A nanobody against the lichenan-specific phosphotransferase enzyme IIA component

The binder covers a helical surface, part polar and part hydrophobic, on the lichenan-specific phosphotransferase enzyme IIA component from Clostridium. All structures and effects described here come from computed predictions, and none has been measured.

Target sequence: MEETVLNLIMHTGEARMYAAEAISSAKSNDYIKAKKLIQKANEELGYAHNSQSSIIQGEKEKENNEISLLLMHGEDHLMTVMLFIDIAREIVEVYEKFSNI

Starting nanobody: QVQLQESGGGLVQAGGSLRLSCAASGRTSSISEMGWFRQAPGTEREFVAAILWRYEATYYADSVKGRFTISIDKAKNTVYLQMNSLKPEDTAVYYCAASNGYNLLLRADYWGQGTQVTVSS

Backbone model:
């Protein structure tokens, strides 16, 4: 349980880092690297989602309110990073379109 | 408003296969995750499989791992459940579900009407 929560936090952190690096790469006109970094961010988000799903399945077996609060926190982390990746992808796209003008 | 339409249920012998489909229509741009739940008579609805829409990450209930495969066709807004090596215990009504931003196990915003899967011994 605690190990799975740590994996959730770690993978959301990695996803956020890759998305931020994607923006930086787009600022430097390296759009191939930027798109690869968005892909890595999505892969890390997938690992985080799998960790969260494992926690949720364990929660249903135990019926523990304290664990439910931990799941809410993990959901907020995932939703926040999902939004950031979506925005980062749009920002990369804007930089690429601007370079073609 | 999102509508989910399931198809592909039926009767099959143990060891056989079925493929379920669920087409989403309406305001589907907000869907973040789709998946399948099932309910046998006298039991609670239980999770089967889910797939995240954007990056296609998958998650399975332990009881179906290795036998069921969830996949998605984004162009058709359709999720599939390939069910192999079916057992009588897989007999249930299978429901398609979709979520707007939450993990599907925490909250399903939309439900289909269900499709019956019956596995005979």
């Amino acid at each position: 349980m605690e190990e799975t929560v740590l994996n959730l936090i770690m993978h959301t952190g990695e996803a956020r880092m890759y998305a931020a690096e994607a923006i930086s790469s787009a600022k430097s006109n390296d759009y191939i690297k930027a798109k690869k970094l968005i892909q890595k961010a999505n892969e890390e988000l997938g690992y985080a989602h799998n960790s969260q799903s494992s926690i949720i399945q364990g929660e249903k077996e135990k019926e523990n309110n304290e664990i439910s609060l931990l799941l809410m926190h993990g959901e907020d982390h995932l939703m926040t990073v999902m939004l950031f990746i979506d925005i980062a992808r749009e920002i990369v796209e804007v930089y690429e379109k601007f370079s073609n003008i | 408003q999102v509508q989910l339409q399931e198809s592909g249920g039926g009767l099959v012998q143990a060891g056989g296969s079925l493929r379920l489909s669920c087409a989403a229509s309406g305001r589907t741009s907000s869907i973040s995750e789709m998946g399948w739940f099932r309910q046998a008579p006298g039991t609670e609805r239980e999770f089967v499989a889910a797939i995240l829409w954007r990056y296609e990450a998958t998650y399975y209930a332990d009881s179906v791992k290795g036998r069921f495969t969830i996949s998605i066709d984004k162009a058709k807004n359709t999720v599939y459940l390939q069910m192999n090596s079916l057992k009588p215990e897989d007999t249930a009504v299978y429901y398609c579900a979709a979520s707007n931003g939450y993990n599907l196990l925490l909250r399903a915003d939309y439900w289909g009407q269900g499709t019956q899967v019956t596995v005979s011994s």

Numbering is sequential along each chain, with no antibody scheme applied. Each variant makes one or more swaps in the reference, the best design so far, and is compared with it. The starting nanobody is the first reference.

The first variant combines E33H, G101W and L105Y. Binder Glu33 hydrogen-bonds to target His49, Gly101 grazes target Glu75, Met79 and Met82, and Leu105 lies against target Ser53 and Ile56. Given these swaps, the model expects diminished binding. It finds no reliable pose, and the added bulk may be responsible, though no single swap can be blamed.

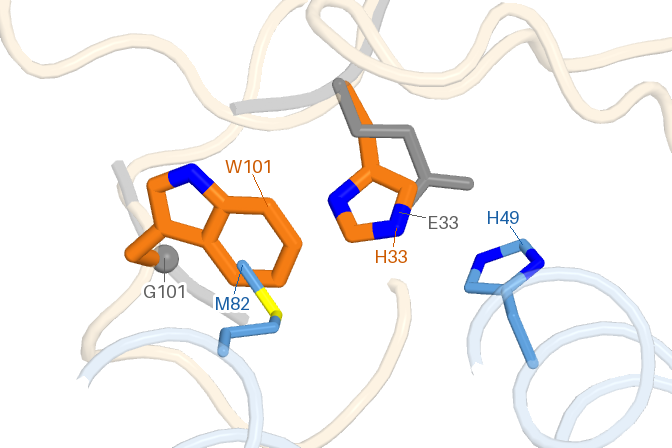
E33H and G101W near target His49 and Met82, with the variant laid onto the earlier pose, old side chains gray, new ones orange and target residues blue. Throughout, dashed lines are the polar contacts of just the one model drawn; the discussion ignores those that don't recur across predictions.

N103R replaces a CDR3 asparagine that hydrogen-bonds to target His49, Gln52 and Ser53 and rests against Ile56. Under this swap, predicted affinity goes down. The placement becomes uncertain, perhaps because a long, charged arginine cannot reproduce the bonds of a compact amide.

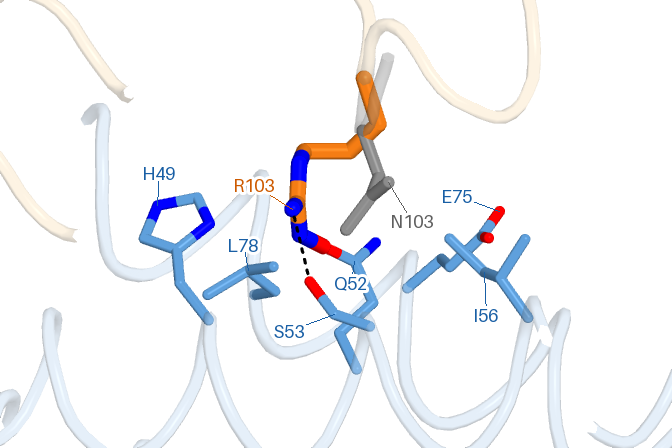
N103R among target His49, Gln52, Ser53 and Ile56.

S32I and N103D change binder Ser32, which has no lasting target contact, and the same asparagine. If both are engineered in, the target is expected to find the nanobody a looser partner. No dependable pose emerges. Aspartate keeps asparagine's shape but adds charge and loses a hydrogen-bond donor, which could matter, although S32I may also contribute.

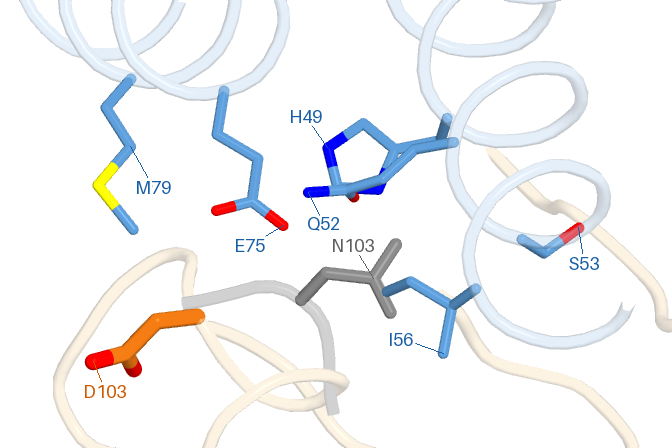
N103D beside target His49, Gln52 and Ser53.

E33K, N103Q and L105I together alter the binder's contacts with target His49, Gln52, Ser53 and Ile56. They render it less sticky in the prediction, with no trustworthy pose. Charge reversal, a longer amide and altered branching are all possible causes.

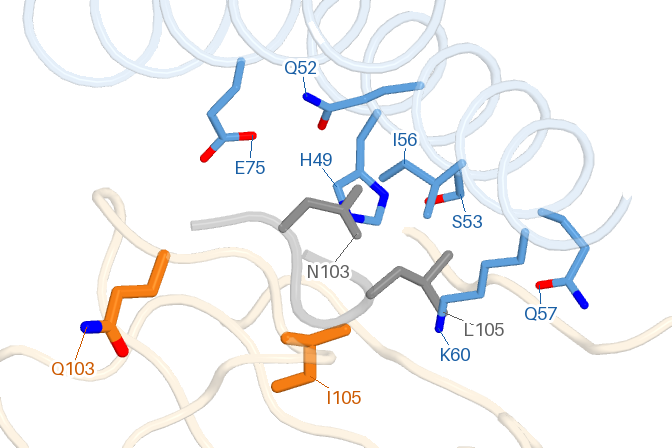
N103Q and L105I near target His49, Gln52, Ser53 and Ile56, with the variant laid onto the earlier pose.

L105F puts an aromatic ring in place of the leucine lying on target Ser53 and Ile56. Compared with the reference, it produces looser predicted binding. The model cannot settle on a pose, which suggests that a rigid ring fits this spot poorly.

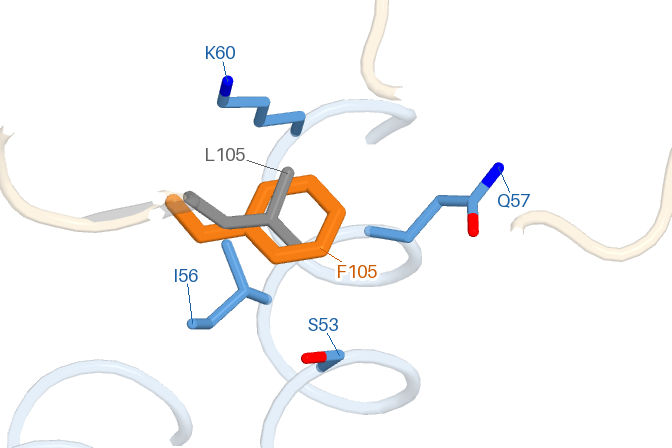
L105F near target Ser53, Ile56, Gln57 and Lys60.

The binder is next changed by G101R, at the glycine that skims target Glu75, Met79 and Met82. What follows for modelled binding is essentially no net effect. The arginine finds no steady partner and the pose shifts. Binder Tyr55 gains contact with target Asp86, and Tyr59 with target His49 and Asn50, while binder Glu33 and Ala57 lose contacts. These changes may cancel, and the starting design stays the reference.

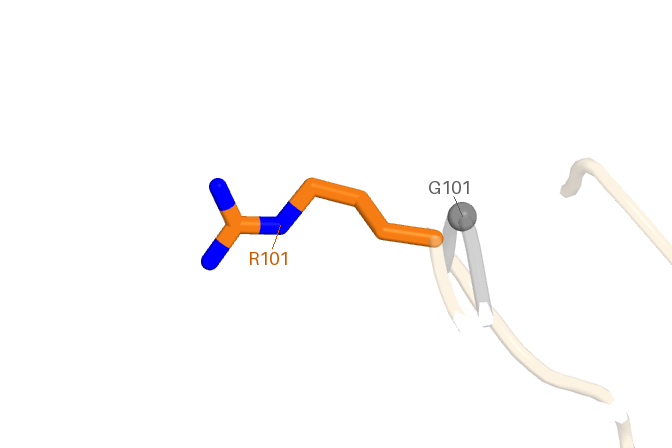
G101R, with the old binder laid onto the new pose and no target residue close enough to draw.

S32N and S99T replace two serines, in CDR1 and CDR3, that have no steady contact with the target. Given this pair, the model expects improved binding. Neither new residue makes steady contact either. Instead, binder Tyr55 gains a hydrogen bond to the backbone of target Met82 and packs against Ile85, and the backbone of binder Tyr102 bonds to target His49. The swaps may act by adjusting the loops, though their shares cannot be separated. This variant becomes the reference.

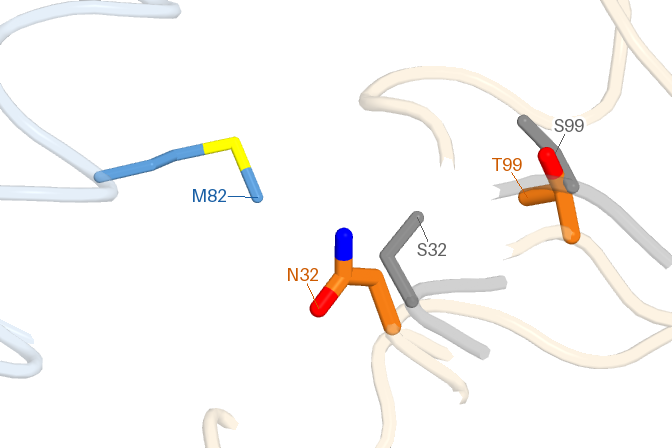
S32N and S99T, shown with target Met82.

L52I moves the branch point of a CDR2 leucine that rests on target His49. Under this swap, predicted affinity drops sharply, and no credible pose remains. Isoleucine's shape may sit badly against the histidine, but the contacts do not establish why.

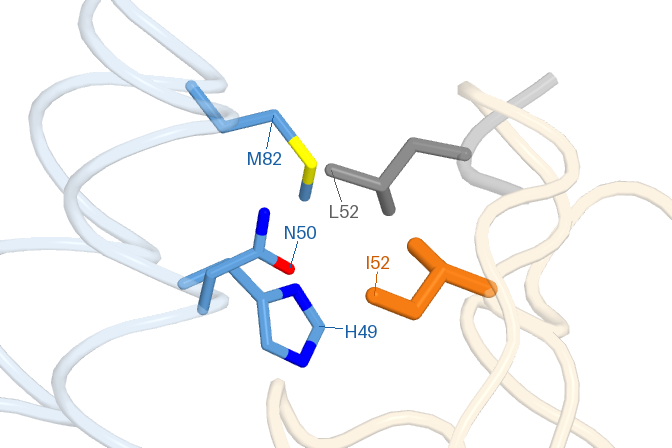
L52I near target His49, Asn50 and Met82.

L52T, A57N and Y59S change CDR2 residues that touch, respectively, target His49, Gly46, and Asn50 with Ser53. With these built in, the target is predicted to find the nanobody a largely unchanged partner. In a shifted pose, binder Thr52 still meets target His49, so branching near the backbone is not forbidden there. Binder Asn57 bonds to target Asn50 and the Gly46 backbone, while Ser59 only brushes target Gln57. Binder Tyr55 loses its bonds to target Met82 and Asp86, plausibly offsetting the gains. The reference stands.

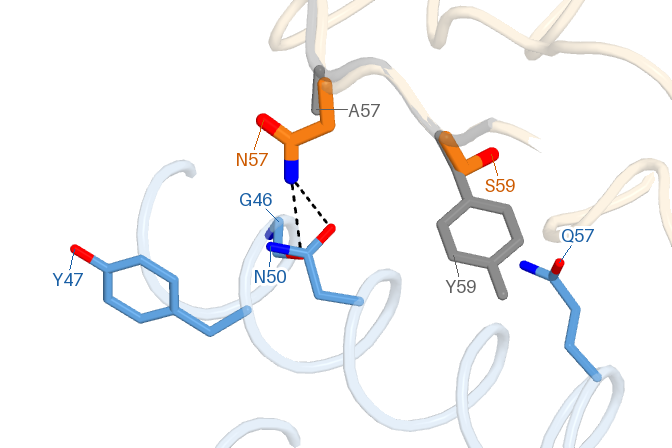
A57N and Y59S near target Gly46, Asn50 and Gln57, with the old binder laid onto the new pose.

The next variant carries Y55N, Y59S and L106W. Binder Tyr55 packs against target Asn42, Leu45, Met82 and Ile85 and bonds to Asp86 and the Met82 backbone. Tyr59 covers target Asn50 and Ser53, and Leu106 touches target Ile56. The swaps leave the binder less sticky in the model, without a reliable pose. Losing the well-connected Tyr55 is a plausible cause, but it is not isolated here.

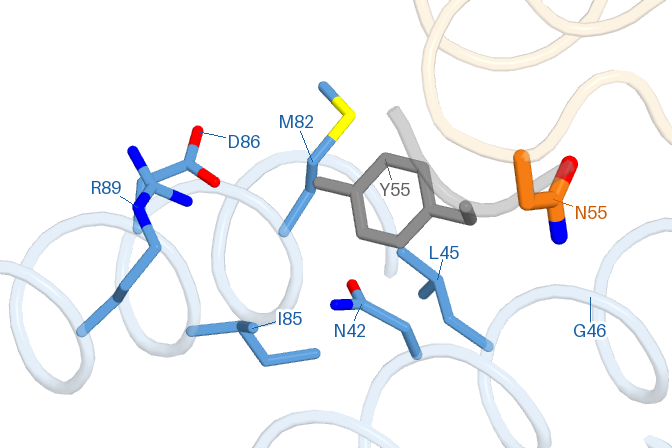
Y55N among target Asn42, Leu45, Met82, Ile85 and Asp86.

N103L substitutes a similarly sized hydrocarbon for the amide bonded to target His49, Gln52 and Ser53. Against the reference, it produces much looser predicted binding and no convincing pose. Leucine cannot form those bonds. Together with the arginine, aspartate and glutamine variants, this points to a need for a short, neutral, polar side chain.

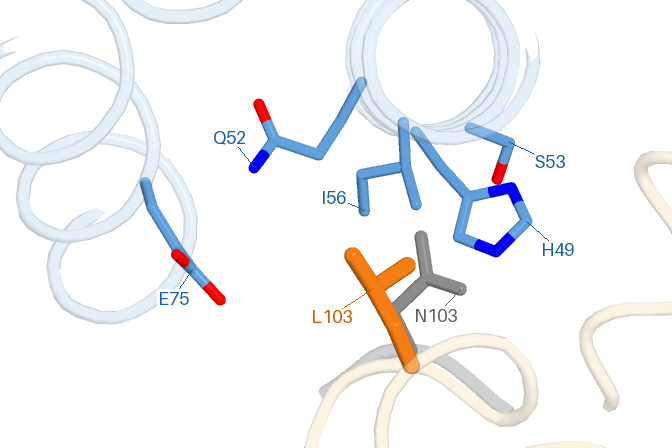
N103L facing target His49, Gln52, Ser53 and Ile56.

E33L changes the CDR1 glutamate that hydrogen-bonds to target His49. What follows for computed binding is severe impairment. The pose is no longer well defined, possibly because the glutamate's polar tip helps position the binder or support its loops.

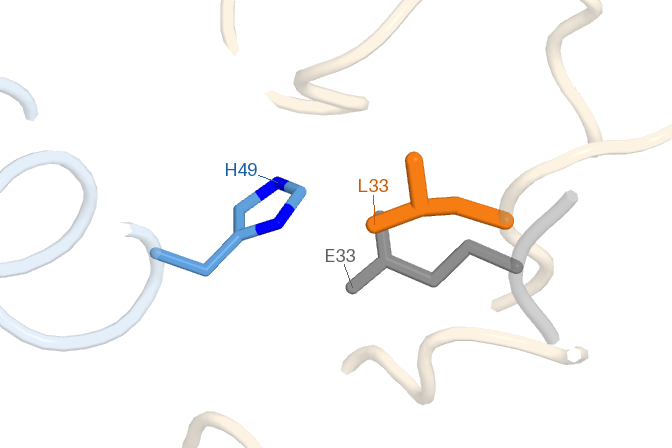
E33L beside target His49.

Y59Q exchanges the ring lying over target Asn50 and Ser53 for a flexible amide. Given this swap, the model expects improved binding. Binder Gln59 hydrogen-bonds to target Ser53, and the backbone of binder Arg54 gains a bond to target Arg89. This polar patch seems better served by a hydrogen bond than by ring packing. Y59Q is carried into the new reference.

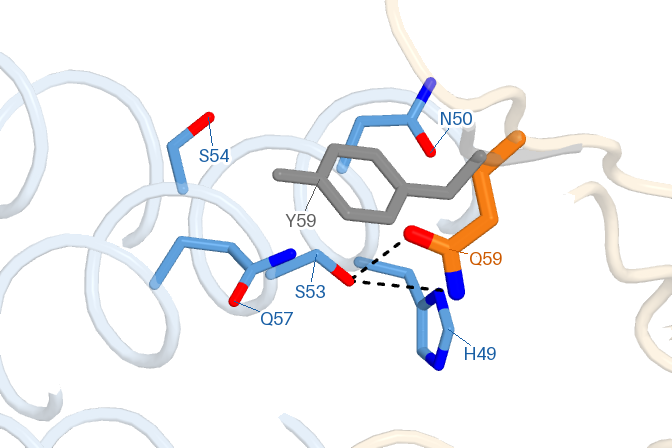
Y59Q near target Asn50, Ser53 and Gln57.

L106Q makes a polar residue of the leucine touching target Ile56. Under this swap, predicted affinity holds about steady. The glutamine keeps that contact and adds none, which probably explains the tie. The swap is not retained.

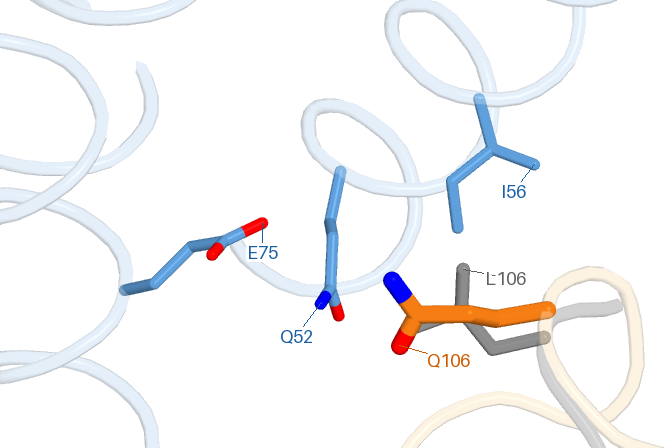
L106Q near target Gln52, Ile56 and Glu75.

Y102L replaces a CDR3 tyrosine that packs against target Met79 and Met82 and bonds through its backbone to target His49. With this swap, the target is expected to find the nanobody a far looser partner. The leucine's backbone bonds to target His49 and Glu75, but its packing moves from the methionines to His49 and Leu78. Binder Arg54 and Tyr55 lose their bonds to target Arg89 and Met82, so the cost may lie partly in a disturbed CDR2.

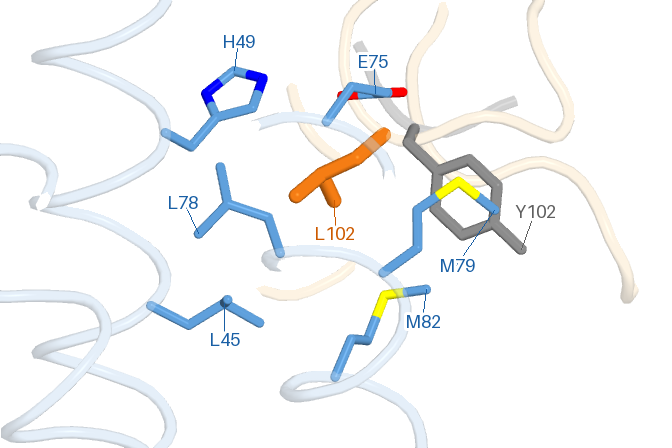
Y102L among target His49, Glu75, Leu78, Met79 and Met82.

Y102L, L106Q and R107S now come together. Binder Tyr102 lies on the target methionines, Leu106 touches target Ile56, and Arg107 has no steady partner. The combination makes the binder stickier in the prediction. Leu102 keeps the backbone bond to target His49 and packs against Gln52, Glu75, Leu78 and both methionines, while binder Gln106 now bonds to target Gln52 and Glu75. Neither swap helps alone, so they may cooperate, or R107S, never tried separately, may let the loop settle differently. All three enter the reference.

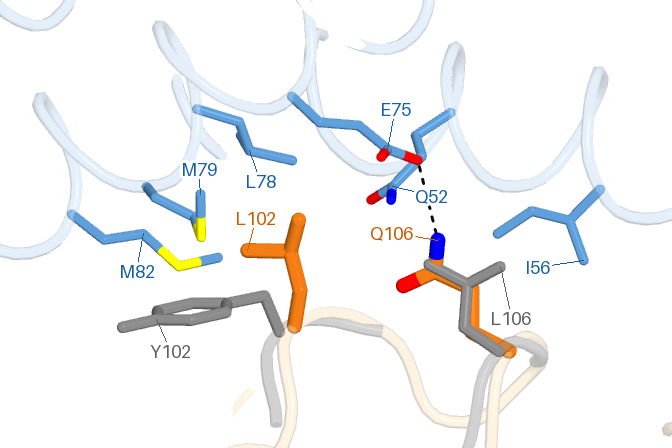
Y102L and L106Q against target Gln52, Ile56, Glu75, Leu78, Met79 and Met82.

L105I reshapes the leucine that now spans target Ser53, Ile56 and Gln57. Compared with the reference, it produces roughly equivalent predicted binding. Isoleucine keeps only the contact with target Gln57, and binder Gln106 loses its hydrogen bonds. The contacts do not explain why this costs so little. The reference is unchanged.

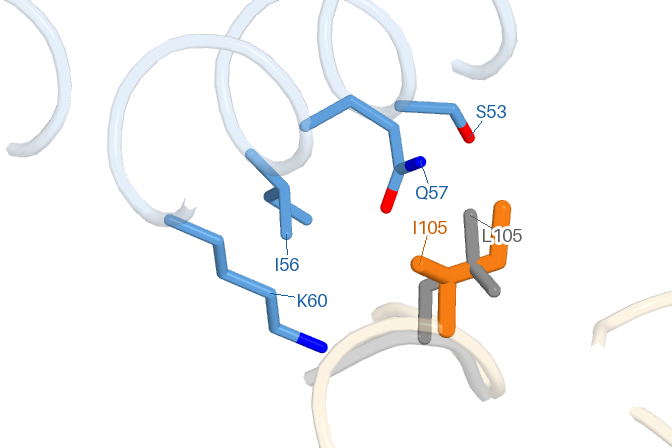
L105I near target Ser53, Ile56 and Gln57.

Y55F and T58V each remove a hydroxyl. Binder Tyr55 bonds to target Asp86 and the Met82 backbone, while Thr58 merely grazes target Asn50. What follows for modelled binding is a large impairment. Phe55 retains packing only against target Asn42 and Leu45, Val58 has no steady contact, and binder Arg54 loses its packing on target Asp86 and its bond to Arg89. The tyrosine hydroxyl probably anchors this end of the interface, though T58V may share the blame.

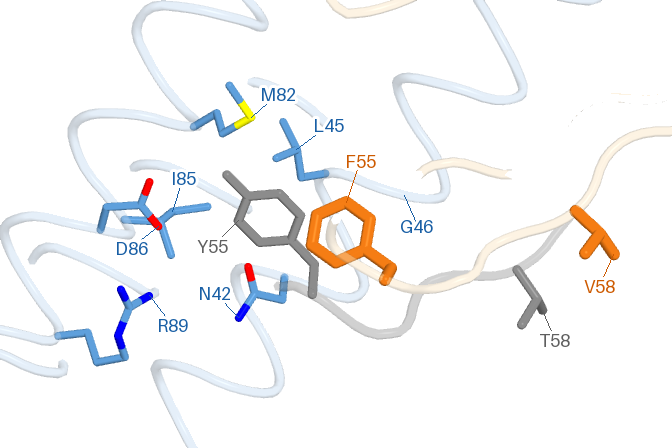
Y55F and T58V, shown with target Asn42, Leu45, Met82, Ile85 and Asp86.

E33I, Y55I and L102A alter a glutamate that now only brushes target His49, the tyrosine reaching from target Asn42 to Asp86, and the leucine on target Leu78 and the methionines. Given these swaps, the model expects greatly diminished binding. Ile33 still just brushes the histidine, Ile55 reaches only target Asn42 and Leu45, and Ala102 packs only against target Leu78 and Met79, its backbone bonding to Glu75 instead of His49. Binder Asn103 also loses its bond to target His49. The smaller side chains at 55 and 102 probably leave too much surface uncovered.

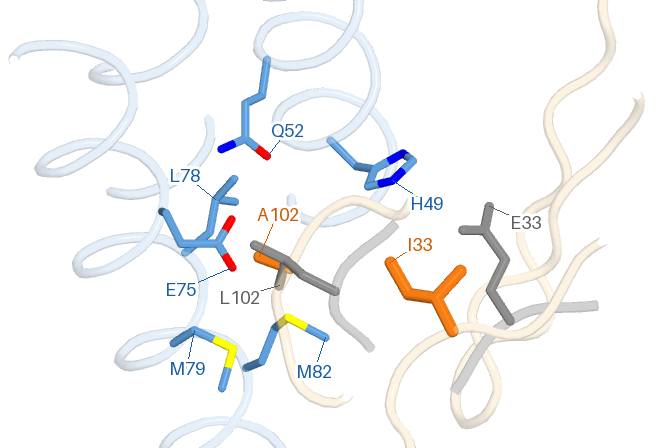
E33I and L102A near target His49, Glu75, Leu78, Met79 and Met82.

The best design overall carries S32N, Y59Q, S99T, Y102L, L106Q and R107S. It is predicted to bind far better than the starting nanobody, with moderate confidence in the modelled interface.

Final nanobody: QVQLQESGGGLVQAGGSLRLSCAASGRTSSINEMGWFRQAPGTEREFVAAILWRYEATQYADSVKGRFTISIDKAKNTVYLQMNSLKPEDTAVYYCAATNGLNLLQSADYWGQGTQVTVSS

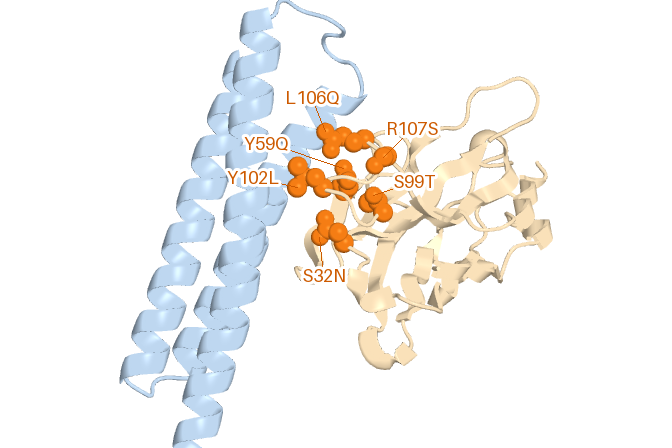
The whole final complex, with the target pale blue, the binder pale orange and side chains that differ from the start as orange spheres.

The predictions favor an interface carried by CDR2 and CDR3 around target His49. In CDR2, they favor Tyr55, with its ring against target Leu45, Met82 and Ile85 and its hydroxyl available for bonding, and Gln59 as a polar partner for target Ser53. Binder Leu52 packs against target His49 and Met82, and Arg54, never swapped, forms a salt bridge with target Asp86 despite the like charge of nearby Arg89.

In CDR3, they favor the short, neutral amide of Asn103 for target His49, Gln52 and Ser53, and an aliphatic side chain at 105. Leu102 suits the hydrophobic patch of target Leu78, Met79 and Met82, but is favored only in the company of Gln106 and Ser107. The predictions argue against replacing binder Asn103 or Glu33, putting isoleucine at 52 or a ring at 105, and probably against giving up the Tyr55 hydroxyl.